Reading an antibody interface on a Jonquetella copper chaperone

The binder covers a patch of the target where the end of a helix leads into a phenylalanine-bearing loop, beside short strands and a loop rich in charged residues. The target is a copper chaperone from Jonquetella, or possibly one domain of it, and the binder is an antibody Fv. All structures and binding effects here are computed, and none of these binders has been made or tested.

Target sequence: MGKRVYDVPDMHCEHCKKKIAAALKAAGAGFFGCKVSLEERTVTVSKDEIDVPKVLADTGYTATLRQA

Starting binder: VH: EVQLVESGGGLVQPGGSLRLSCAASGYVSTKLYTHWVRQAPGKGLEWVARVRPSSGSTSYNQKFKGRFTLSVDNSKNTAYLQMNSLRAEDTAVYYCARADGVWWGQGTLVTVSS VL: DIQMTQSPSSLSASVGDRVTITCRSSQSLYDSTFGNFLHWYQQKPGKAPKLLIYTASKLQSGVPSRFSGSGSGTDFTLTISSLQPEDFATYFCSQTYTDALTFGQGTKVEIK

A model of the two together, with the target as the first chain:
């Protein structure tokens, strides 16, 4: 199970978190291994099935893959 | 809204080959896995294989012993299932599914009969 | 390989009945980060499966609230609180803990 963690420093509030979660769900994530954490300012996915940087960029947020 | 359309099903003799297509539209990410799942008449759902469109990475149900091969054409947002050495027990409706089963096509019927 | 076993294989019920279907996996589907990789589908004759419940207990958008899911680890339950005429269908559980989409054998819900 190859987890991928993306840092999302611009996720400052619950409204930001909700927008990001909704965008990821619309792109097919959030059902099967996607976690949005406001506390850690991260998006964690279990599979590389969603282009997280692109989805977030289209929503107005920067996502940077954390090195393993 | 994501839409998936399967095609390429039909009647084929045992030992024959078919290539199924799964064309996707209304979808903005090229990284979503495409699964093939089949259902024999009156039976349950059986996973066949999956392919990751961005890399072409594949995983197969060992039951098919290399008879089935997946490929992608990203320019057409289409995944393919090449089925060779078909047997009567391969008769089924073949569905494609994405996002691990959030989206499904309507299926295409493959009948293997002499 | 993860084996998925549903119970019962079929049942007969009347409109308004409470219906319970169980699904058991041969190993835990629980992940501390993502929850349970267990999902429920409805399938009507001639149609593709339709997602009802994902990650054991979350209701898919557009699915009536009479559907609910519970359980964790290896034992899971789908409940229909008050059966409606449109709910007569076959129901499947599935797992996505591995790269394969493994399904239970299905439970056919028929009108009594």
């Amino acid at each position: 199970m190859g987890k991928r963690v993306y840092d999302v420093p611009d996720m400052h509030c619950e409204h930001c978190k909700k927008k990001i979660a909704a965008a990821l769900k619309a792109a097919g994530a959030g059902f099967f291994g996607c976690k949005v954490s406001l506390e850690e300012r991260t998006v964690t996915v279990s599979k590389d099935e969603i282009d997280v940087p692109k989805v977030l960029a289209d929503t107005g947020y920067t996502a940077t893959l954390r090195q393993a | 809204e994501v839409q998936l359309v399967e095609s390429g099903g039909g009647l084929v003799q045992p030992g024959g080959s078919l290539r199924l297509s799964c064309a996707a539209s209304g979808y903005v990410s090229t990284k979503l896995y495409t699964h093939w799942v089949r259902q024999a008449p009156g039976k349950g759902l059986e996973w066949v294989a999956r392919v990751r469109p961005s890399s072409g990475s594949t995983s197969y149900n060992q039951k098919f012993k290399g008879r089935f091969t997946l490929s992608v054409d990203n320019s057409k947002n289409t995944a393919y299932l090449q089925m060779n050495s078909l047997r009567a027990e391969d008769t089924a409706v073949y569905y494609c599914a994405r996002a691990d089963g959030v989206w499904w096509g309507q299926g295409t019927l493959v009948t293997v009969s002499s | 390989d993860i084996q998925m076993t549903q119970s019962p294989s079929s049942l007969s019920a009347s409109v308004g009945d409470r219906v319970t279907i169980t699904c058991r996996s041969s190993q835990s589907l629980y992940d501390s980060t993502f929850g349970n990789f267990l999902h429920w589908y409805q399938q009507k004759p001639g149609k593709a499966p339709k997602l009802l419940i994902y990650t054991a207990s979350k209701l898919q958008s557009g699915v009536p609230s009479r559907f609910s899911g519970s359980g964790s680890g290896t034992d899971f339950t789908l409940t229909i609180s008050s059966l409606q005429p449109e709910d007569f269908a076959t129901y499947f559980c599935s797992q996505t803990y591995t790269d394969a989409l493994t399904f239970g054998q299905g439970t056919k819900v028929e009108i009594k």

Numbering runs sequentially along each chain. Binder residues are marked VH or VL, and unmarked residues belong to the target. Each candidate is compared with the parent sequence, the best design up to that point.

VL Thr33, in CDR-L1, hydrogen-bonds to Lys3 and rests against Lys35. What does VL T33D do?

Prediction: Binding is essentially unchanged, and the parent sequence stays. The aspartate forms salt bridges with both lysines, but exposed charges are already well solvated, so pairing them may gain little.

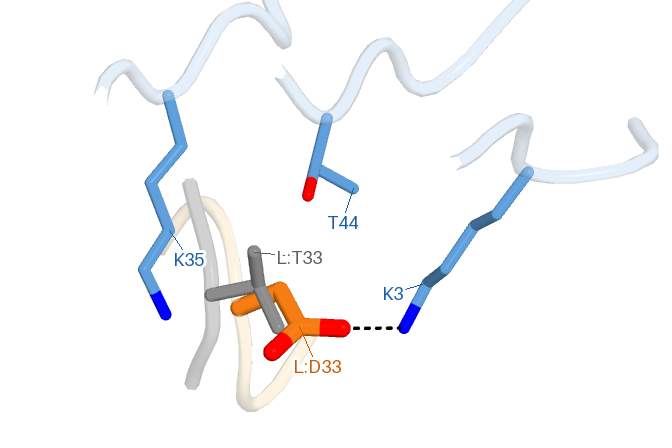
VL T33D near target Lys3, Lys35 and Thr44, with the old side chain gray, the new one orange and target residues blue. Dashes in these pictures mark polar contacts in a single prediction; the text follows the consensus of the predictions, so the two can differ.

VL Thr55, in CDR-L2, only grazes Phe31. How does VL T55K fare?

Prediction: No real change in binding is expected, so the threonine remains. The lysine lies against Phe32, a contact that may just offset the cost of restraining a flexible side chain.

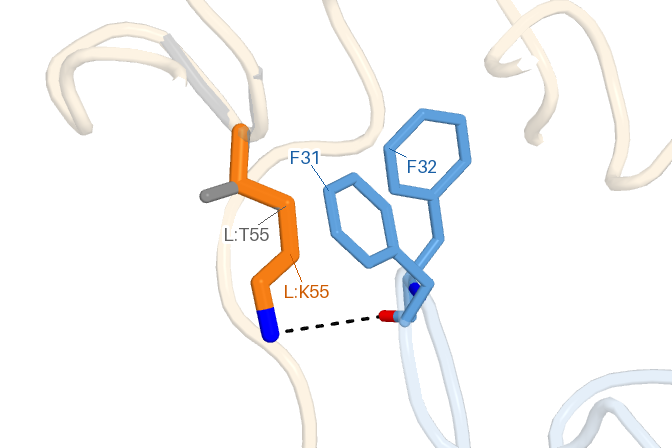
VL T55K with target Phe31 and Phe32, the old binder overlaid on the new pose.

VL Tyr97, in CDR-L3, leans on Met1. What follows from VL Y97A?

Prediction: Predicted binding holds steady, and the mutation is not adopted. Alanine scarcely reaches Met1, while VL Leu51 picks up Phe31. The tyrosine ring apparently contributes little at the target's chain end.

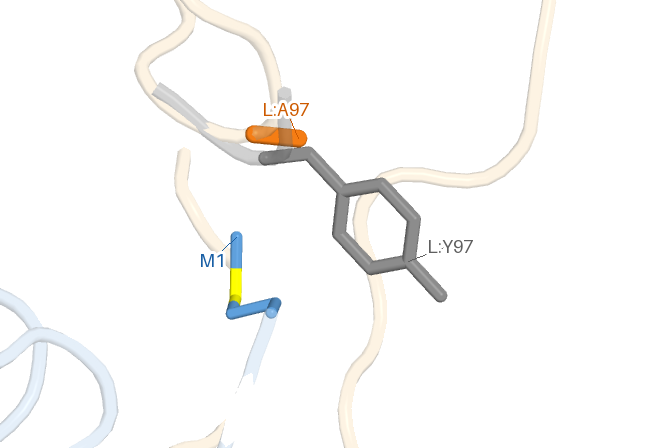
VL Y97A beside target Met1.

VL Phe37, in CDR-L1, sits against Phe32 and Gly33. What is the effect of VL F37W?

Prediction: This mutation is predicted to weaken binding and is dropped. Tryptophan keeps those contacts and adds Ser46, so the contacts alone do not explain the loss. The larger ring may fit less comfortably.

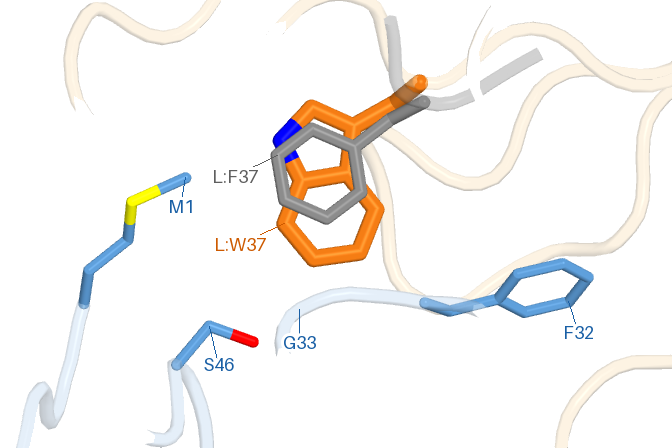
VL F37W with target Met1, Phe32, Gly33 and Ser46.

VH Tyr33, in CDR-H1, presses against Glu49. How does a candidate with VH Y33N compare?

Prediction: VH Y33N is predicted to strengthen binding and joins the parent sequence. Asparagine only brushes Lys47 and Glu49, and VH Leu32 no longer rests on Glu49. The benefit probably comes from removing a bulky ring beside a charged loop.

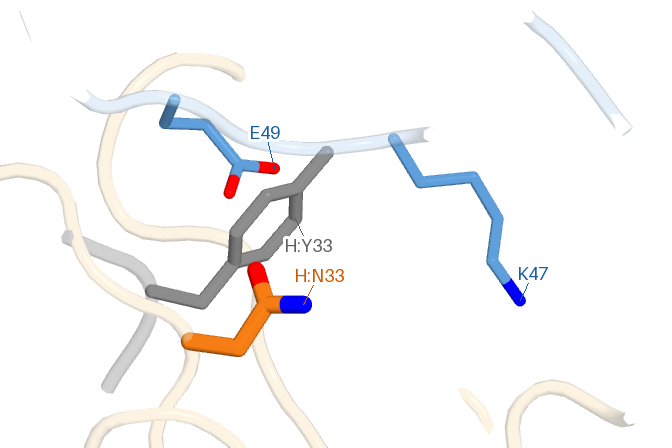
VH Y33N near target Lys47 and Glu49.

VL Thr96, in CDR-L3, contacts Phe32. What happens with VL T96R?

Prediction: The candidate is predicted to weaken binding sharply and is discarded. It yields no reliable bound arrangement, so its contacts cannot be read. A long, charged side chain may not fit beside Phe32.

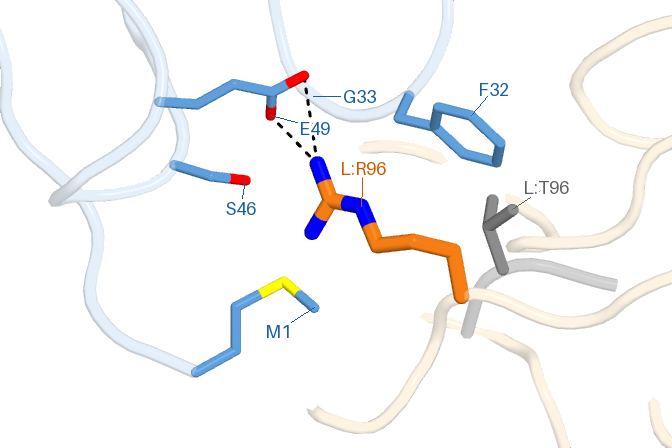
VL T96R with target Met1, Phe32, Gly33, Ser46 and Glu49.

VH Asp100, in CDR-H3, also touches Phe32. Where does VH D100I leave binding?

Prediction: The swap is predicted to weaken binding, so aspartate stays. Isoleucine contacts Phe32 and Glu49, and VH Lys31 gains Asp51, Lys54 and Val55. However, VH Leu32 loses Gly28, VH Val102 loses Phe32, and the salt bridge from VL Asp31 to Lys3 breaks. The branched side chain seems to shift the whole fit.

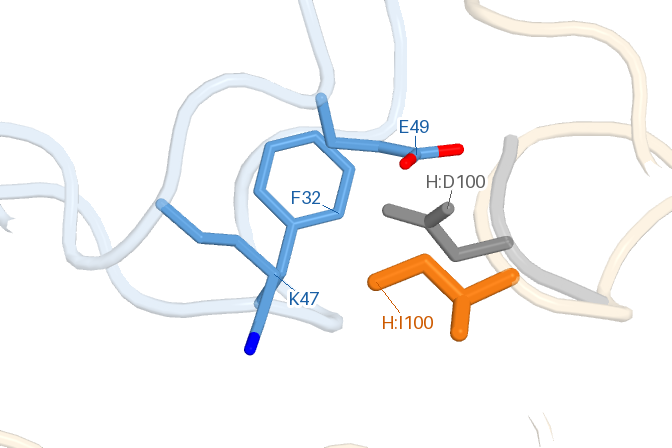
VH D100I with target Phe32, Lys47 and Glu49, the old binder overlaid on the new pose.

VH Arg52, in CDR-H2, lies against Glu49 and forms a salt bridge with it. What does VH R52K bring?

Prediction: Lysine is predicted to strengthen binding and is carried forward. It still touches Glu49 but lacks the salt bridge, so the contacts offer no clear explanation. Its slimmer tip may be easier to accommodate.

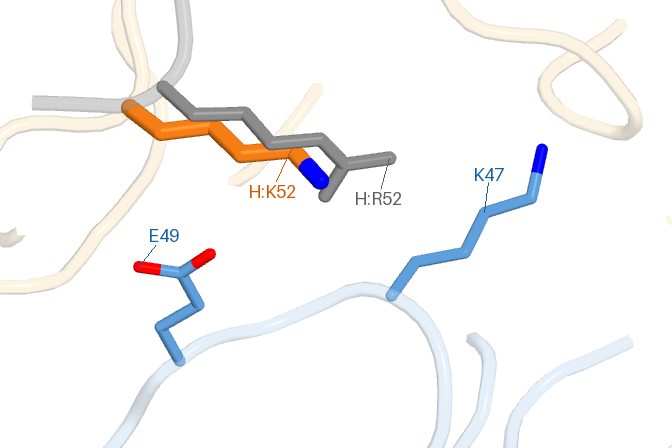
VH R52K near target Lys47 and Glu49.

VL Tyr54, a framework residue, hydrogen-bonds to Lys25 and meets Phe31 and Phe32. How does VL Y54W perform?

Prediction: It is predicted to weaken binding and is set aside. Tryptophan retains only Phe32, and VH Leu32 loses Gly28. Tyrosine likely suits this spot because it offers a ring to the phenylalanines and a hydroxyl to the lysine.

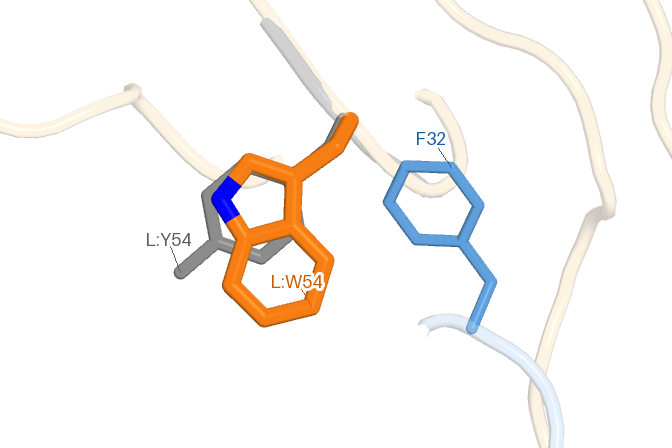
VL Y54W with target Phe32, the old binder overlaid on the new pose.

VH Asn33 makes only glancing contact with Lys47. What is expected of VH N33F?

Prediction: Phenylalanine is predicted to weaken binding greatly, and asparagine stays. The ring hardly reaches Glu49. VH Lys31 gains Ile50 and a salt bridge to Asp48, but VL Thr33 no longer rests against Lys3. As with tyrosine, an aromatic ring seems ill suited to this polar spot.

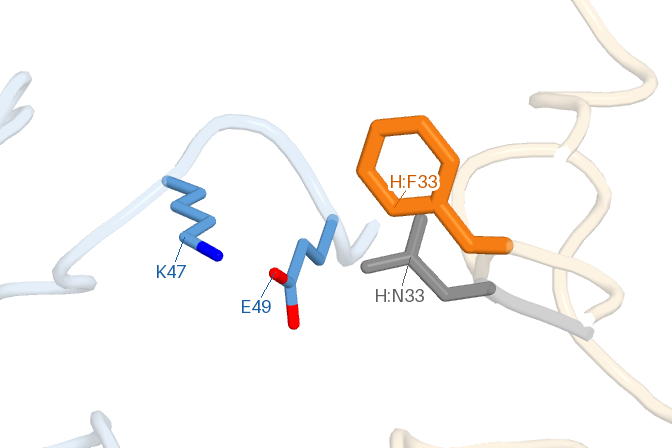
VH N33F near target Lys47 and Glu49.

VH Lys31, in CDR-H1, touches Glu49, while VL Tyr54 engages Lys25, Phe31 and Phe32. What do VH K31L and VL Y54L do together?

Prediction: The pair is predicted to weaken binding severely and is not kept. VH Leu31 finds no lasting partner, and VL Leu54 holds only Phe31. VL Phe34 also loses Lys35, and VL Leu51 loses Phe32. Either mutation could be responsible.

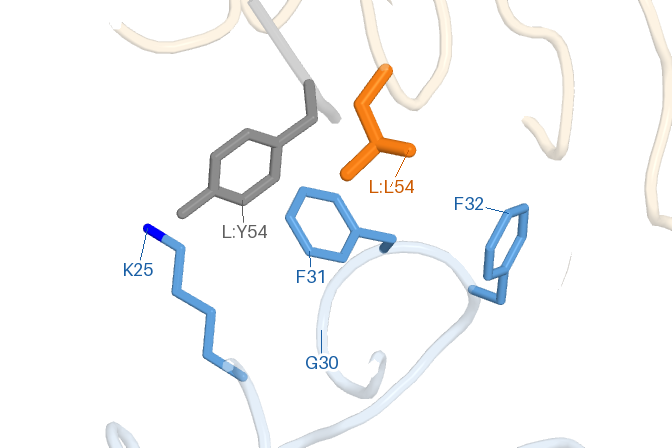
VL Y54L with target Lys25, Gly30, Phe31 and Phe32.

VH Asp100 touches Phe32 and sits near the like-charged Asp48, while VL Gln60, in CDR-L2, contacts Phe31. How does VH D100Y with VL Q60Y fare?

Prediction: Together they are predicted to strengthen binding, and both enter the parent sequence. VH Tyr100 spans Phe32, Lys47 and Asp48, and VL Tyr60 meets Phe31. VH Asn33 gains a backbone hydrogen bond to Asp48, VH Leu32 gains Ile50 and VL Thr55 gains Phe32, though VH Lys31 loses Glu49 and VL Leu51 loses Phe32. Relieved repulsion and added aromatic contact are plausible reasons, but the credit cannot be divided.

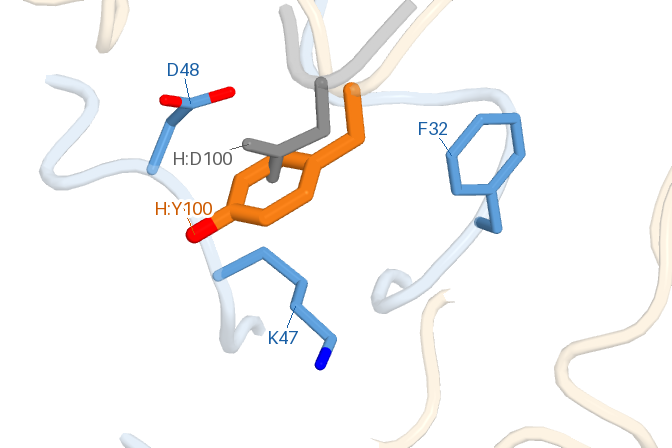
VH D100Y with target Phe32, Lys47 and Asp48.

VL Phe37 now contacts Phe32, Gly33 and Lys47. What comes of VL F37I?

Prediction: Isoleucine is predicted to weaken binding markedly, so the parent sequence stands. It makes no stable target contact. VL Leu51 regains Phe32, but VL Thr55 and VL Thr96 lose it, and VH Leu32 loses Ile50. Taken with the tryptophan result, this suggests a site that wants a ring of phenylalanine's size.

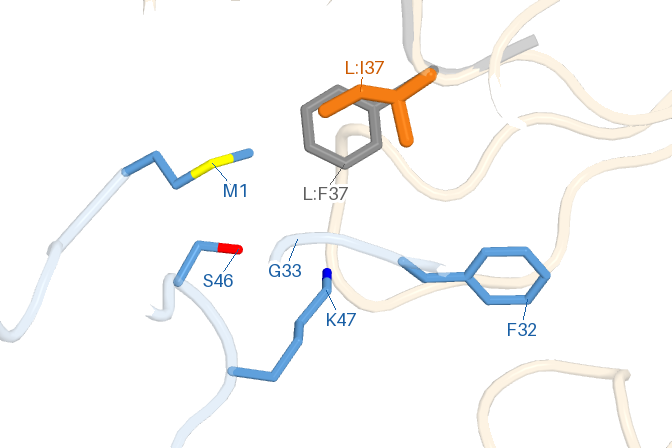
VL F37I with target Met1, Phe32, Gly33, Ser46 and Lys47.

VH Ala99, in CDR-H3, rests on Gly28, and VL Thr55 on Phe32. What is the result of VH A99S plus VL T55I?

Prediction: Modelled binding is about the same, and neither mutation is retained. Serine hydrogen-bonds to the Gly28 backbone, and VH Thr30 to that of Ala27, while isoleucine just skims Phe31. VL Phe37 loses Phe32, and VL Thr98 loses its backbone bond to Lys47. Gains and losses appear to cancel.

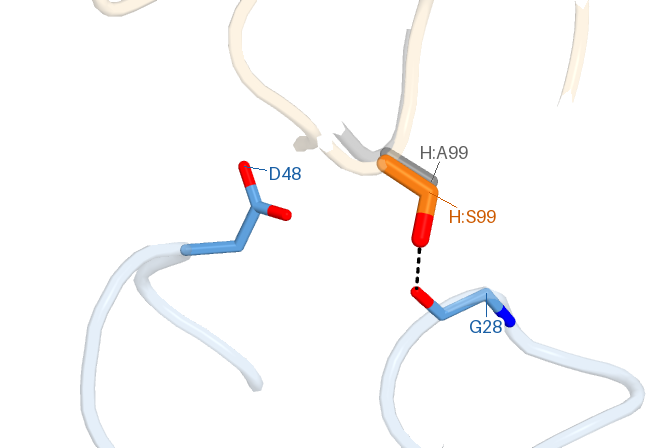
VH A99S near target Gly28 and Asp48.

VH Lys31 now only brushes Asp48 and Glu49, while VL Thr96 touches Phe32 and makes a backbone hydrogen bond to Lys47. How do VH K31Q and VL T96I combine?

Prediction: This candidate is predicted to weaken binding substantially and goes no further. Glutamine reaches Ile50 and bonds to the Asp51 backbone, and isoleucine preserves the threonine's contacts. VL Tyr54 loses Phe32, but the contacts hardly account for so large a drop, and neither mutation can be singled out.

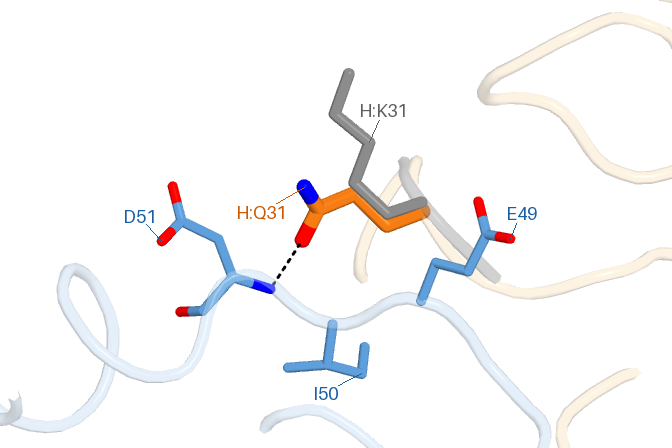
VH K31Q with target Glu49, Ile50 and Asp51.

VL Thr33 hydrogen-bonds to Lys3 and touches Lys35 and Thr44, while VL Tyr60 lies on Phe31. What about VL T33R with VL Y60R?

Prediction: The two arginines are predicted to weaken binding and are left behind. VL Arg33 gives up Lys3 for a salt bridge to Glu40 and a hydrogen bond to Thr44. VL Arg60 still contacts Phe31, but VH Leu32 loses Ile50. Positive charge near the target's lysines, the missing ring, or both may be to blame.

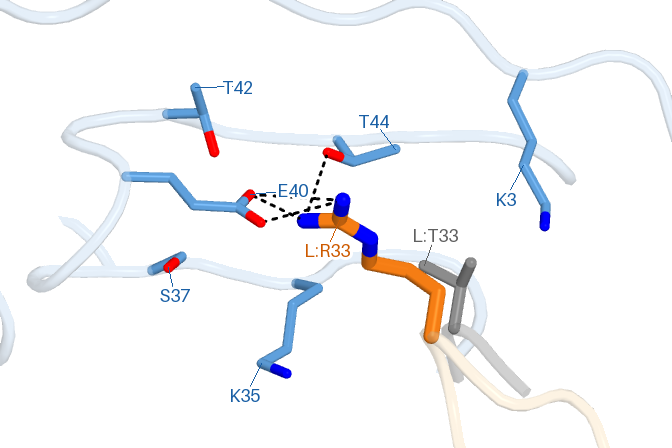
VL T33R with target Lys3, Lys35, Ser37, Glu40, Thr42 and Thr44.

VH Leu32, in CDR-H1, nestles against Gly28, Asp48 and Ile50. What does VH L32N change?

Prediction: The mutation is predicted to weaken binding, so leucine remains. Asparagine trades those contacts for a hydrogen bond to the Ala27 backbone. VH Asn33 switches from Asp48 to Glu49, VH Tyr100 loses Asp48, and VH Ser54 loses its bond to Glu49. Even with a new salt bridge from VH Lys52 to Asp48, polar contacts seem unable to replace the nonpolar fit.

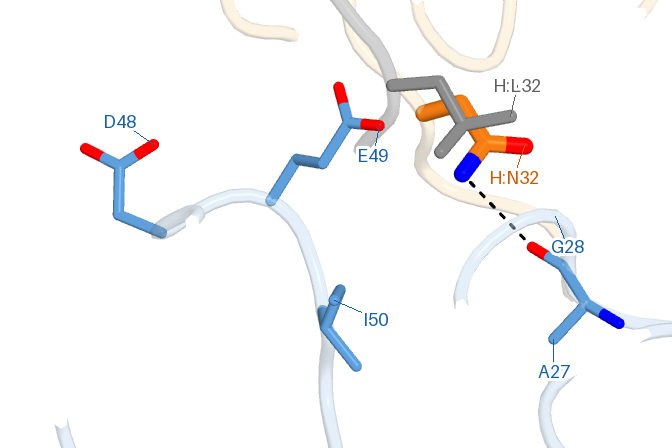
VH L32N with target Ala27, Gly28, Asp48, Glu49 and Ile50.

VH Ala99 sits on Gly28, and VH Tyr100 covers Phe32, Lys47 and Asp48. What do VH A99G and VH Y100T produce?

Prediction: Combined, they are predicted to weaken binding considerably, and neither is kept. Glycine is only faintly in contact with Gly28 and Phe32. Threonine keeps Phe32 and hydrogen-bonds to Glu49, while VH Leu32 loses Asp48 and Ile50, and VH Asn33 loses its bond to Asp48. Reduced surface contact and a looser loop could each contribute.

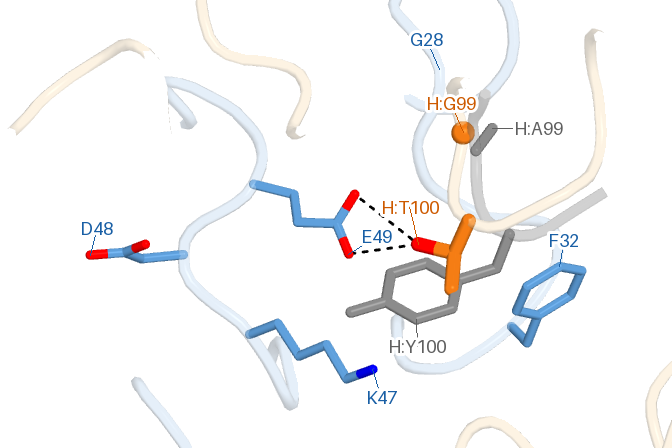
VH Y100T and VH A99G with target Gly28, Phe32, Lys47, Asp48 and Glu49.

The best design overall carries VH Y33N, VH R52K, VH D100Y and VL Q60Y. It is predicted to bind far more strongly than the starting binder, and its interface is modelled with confidence.

Final binder: VH: EVQLVESGGGLVQPGGSLRLSCAASGYVSTKLNTHWVRQAPGKGLEWVARVKPSSGSTSYNQKFKGRFTLSVDNSKNTAYLQMNSLRAEDTAVYYCARAYGVWWGQGTLVTVSS VL: DIQMTQSPSSLSASVGDRVTITCRSSQSLYDSTFGNFLHWYQQKPGKAPKLLIYTASKLYSGVPSRFSGSGSGTDFTLTISSLQPEDFATYFCSQTYTDALTFGQGTKVEIK

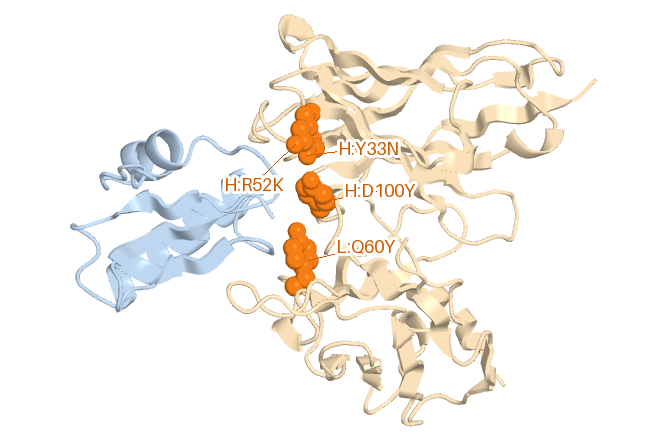
The whole final complex, with the target pale blue, the binder pale orange and side chains that differ from the start as orange spheres.

The predictions favor a largely aromatic cradle around Phe31 and Phe32: phenylalanine at VL 37, tyrosine at VL 54, and the jointly introduced tyrosines at VH 100 and VL 60. VL Phe34 lies across the neighboring strands, though no candidate varies it. Near the acidic loop, they favor nonpolar leucine at VH 32, small, polar asparagine at VH 33, and lysine over arginine at VH 52. Threonine suits VL 96, beside Phe32 and Lys47, while VL 55 and VL 97 appear tolerant, and VL 33 accepts threonine or aspartate.

The predictions argue against rings at VH 33, isoleucine at VH 100, arginine at VL 96, and enlarging or removing the rings at VL 37 and VL 54. New salt bridges and hydrogen bonds do not reliably improve computed binding here, and the better designs are those that keep a close fit around the target's phenylalanines without crowding its charged loop.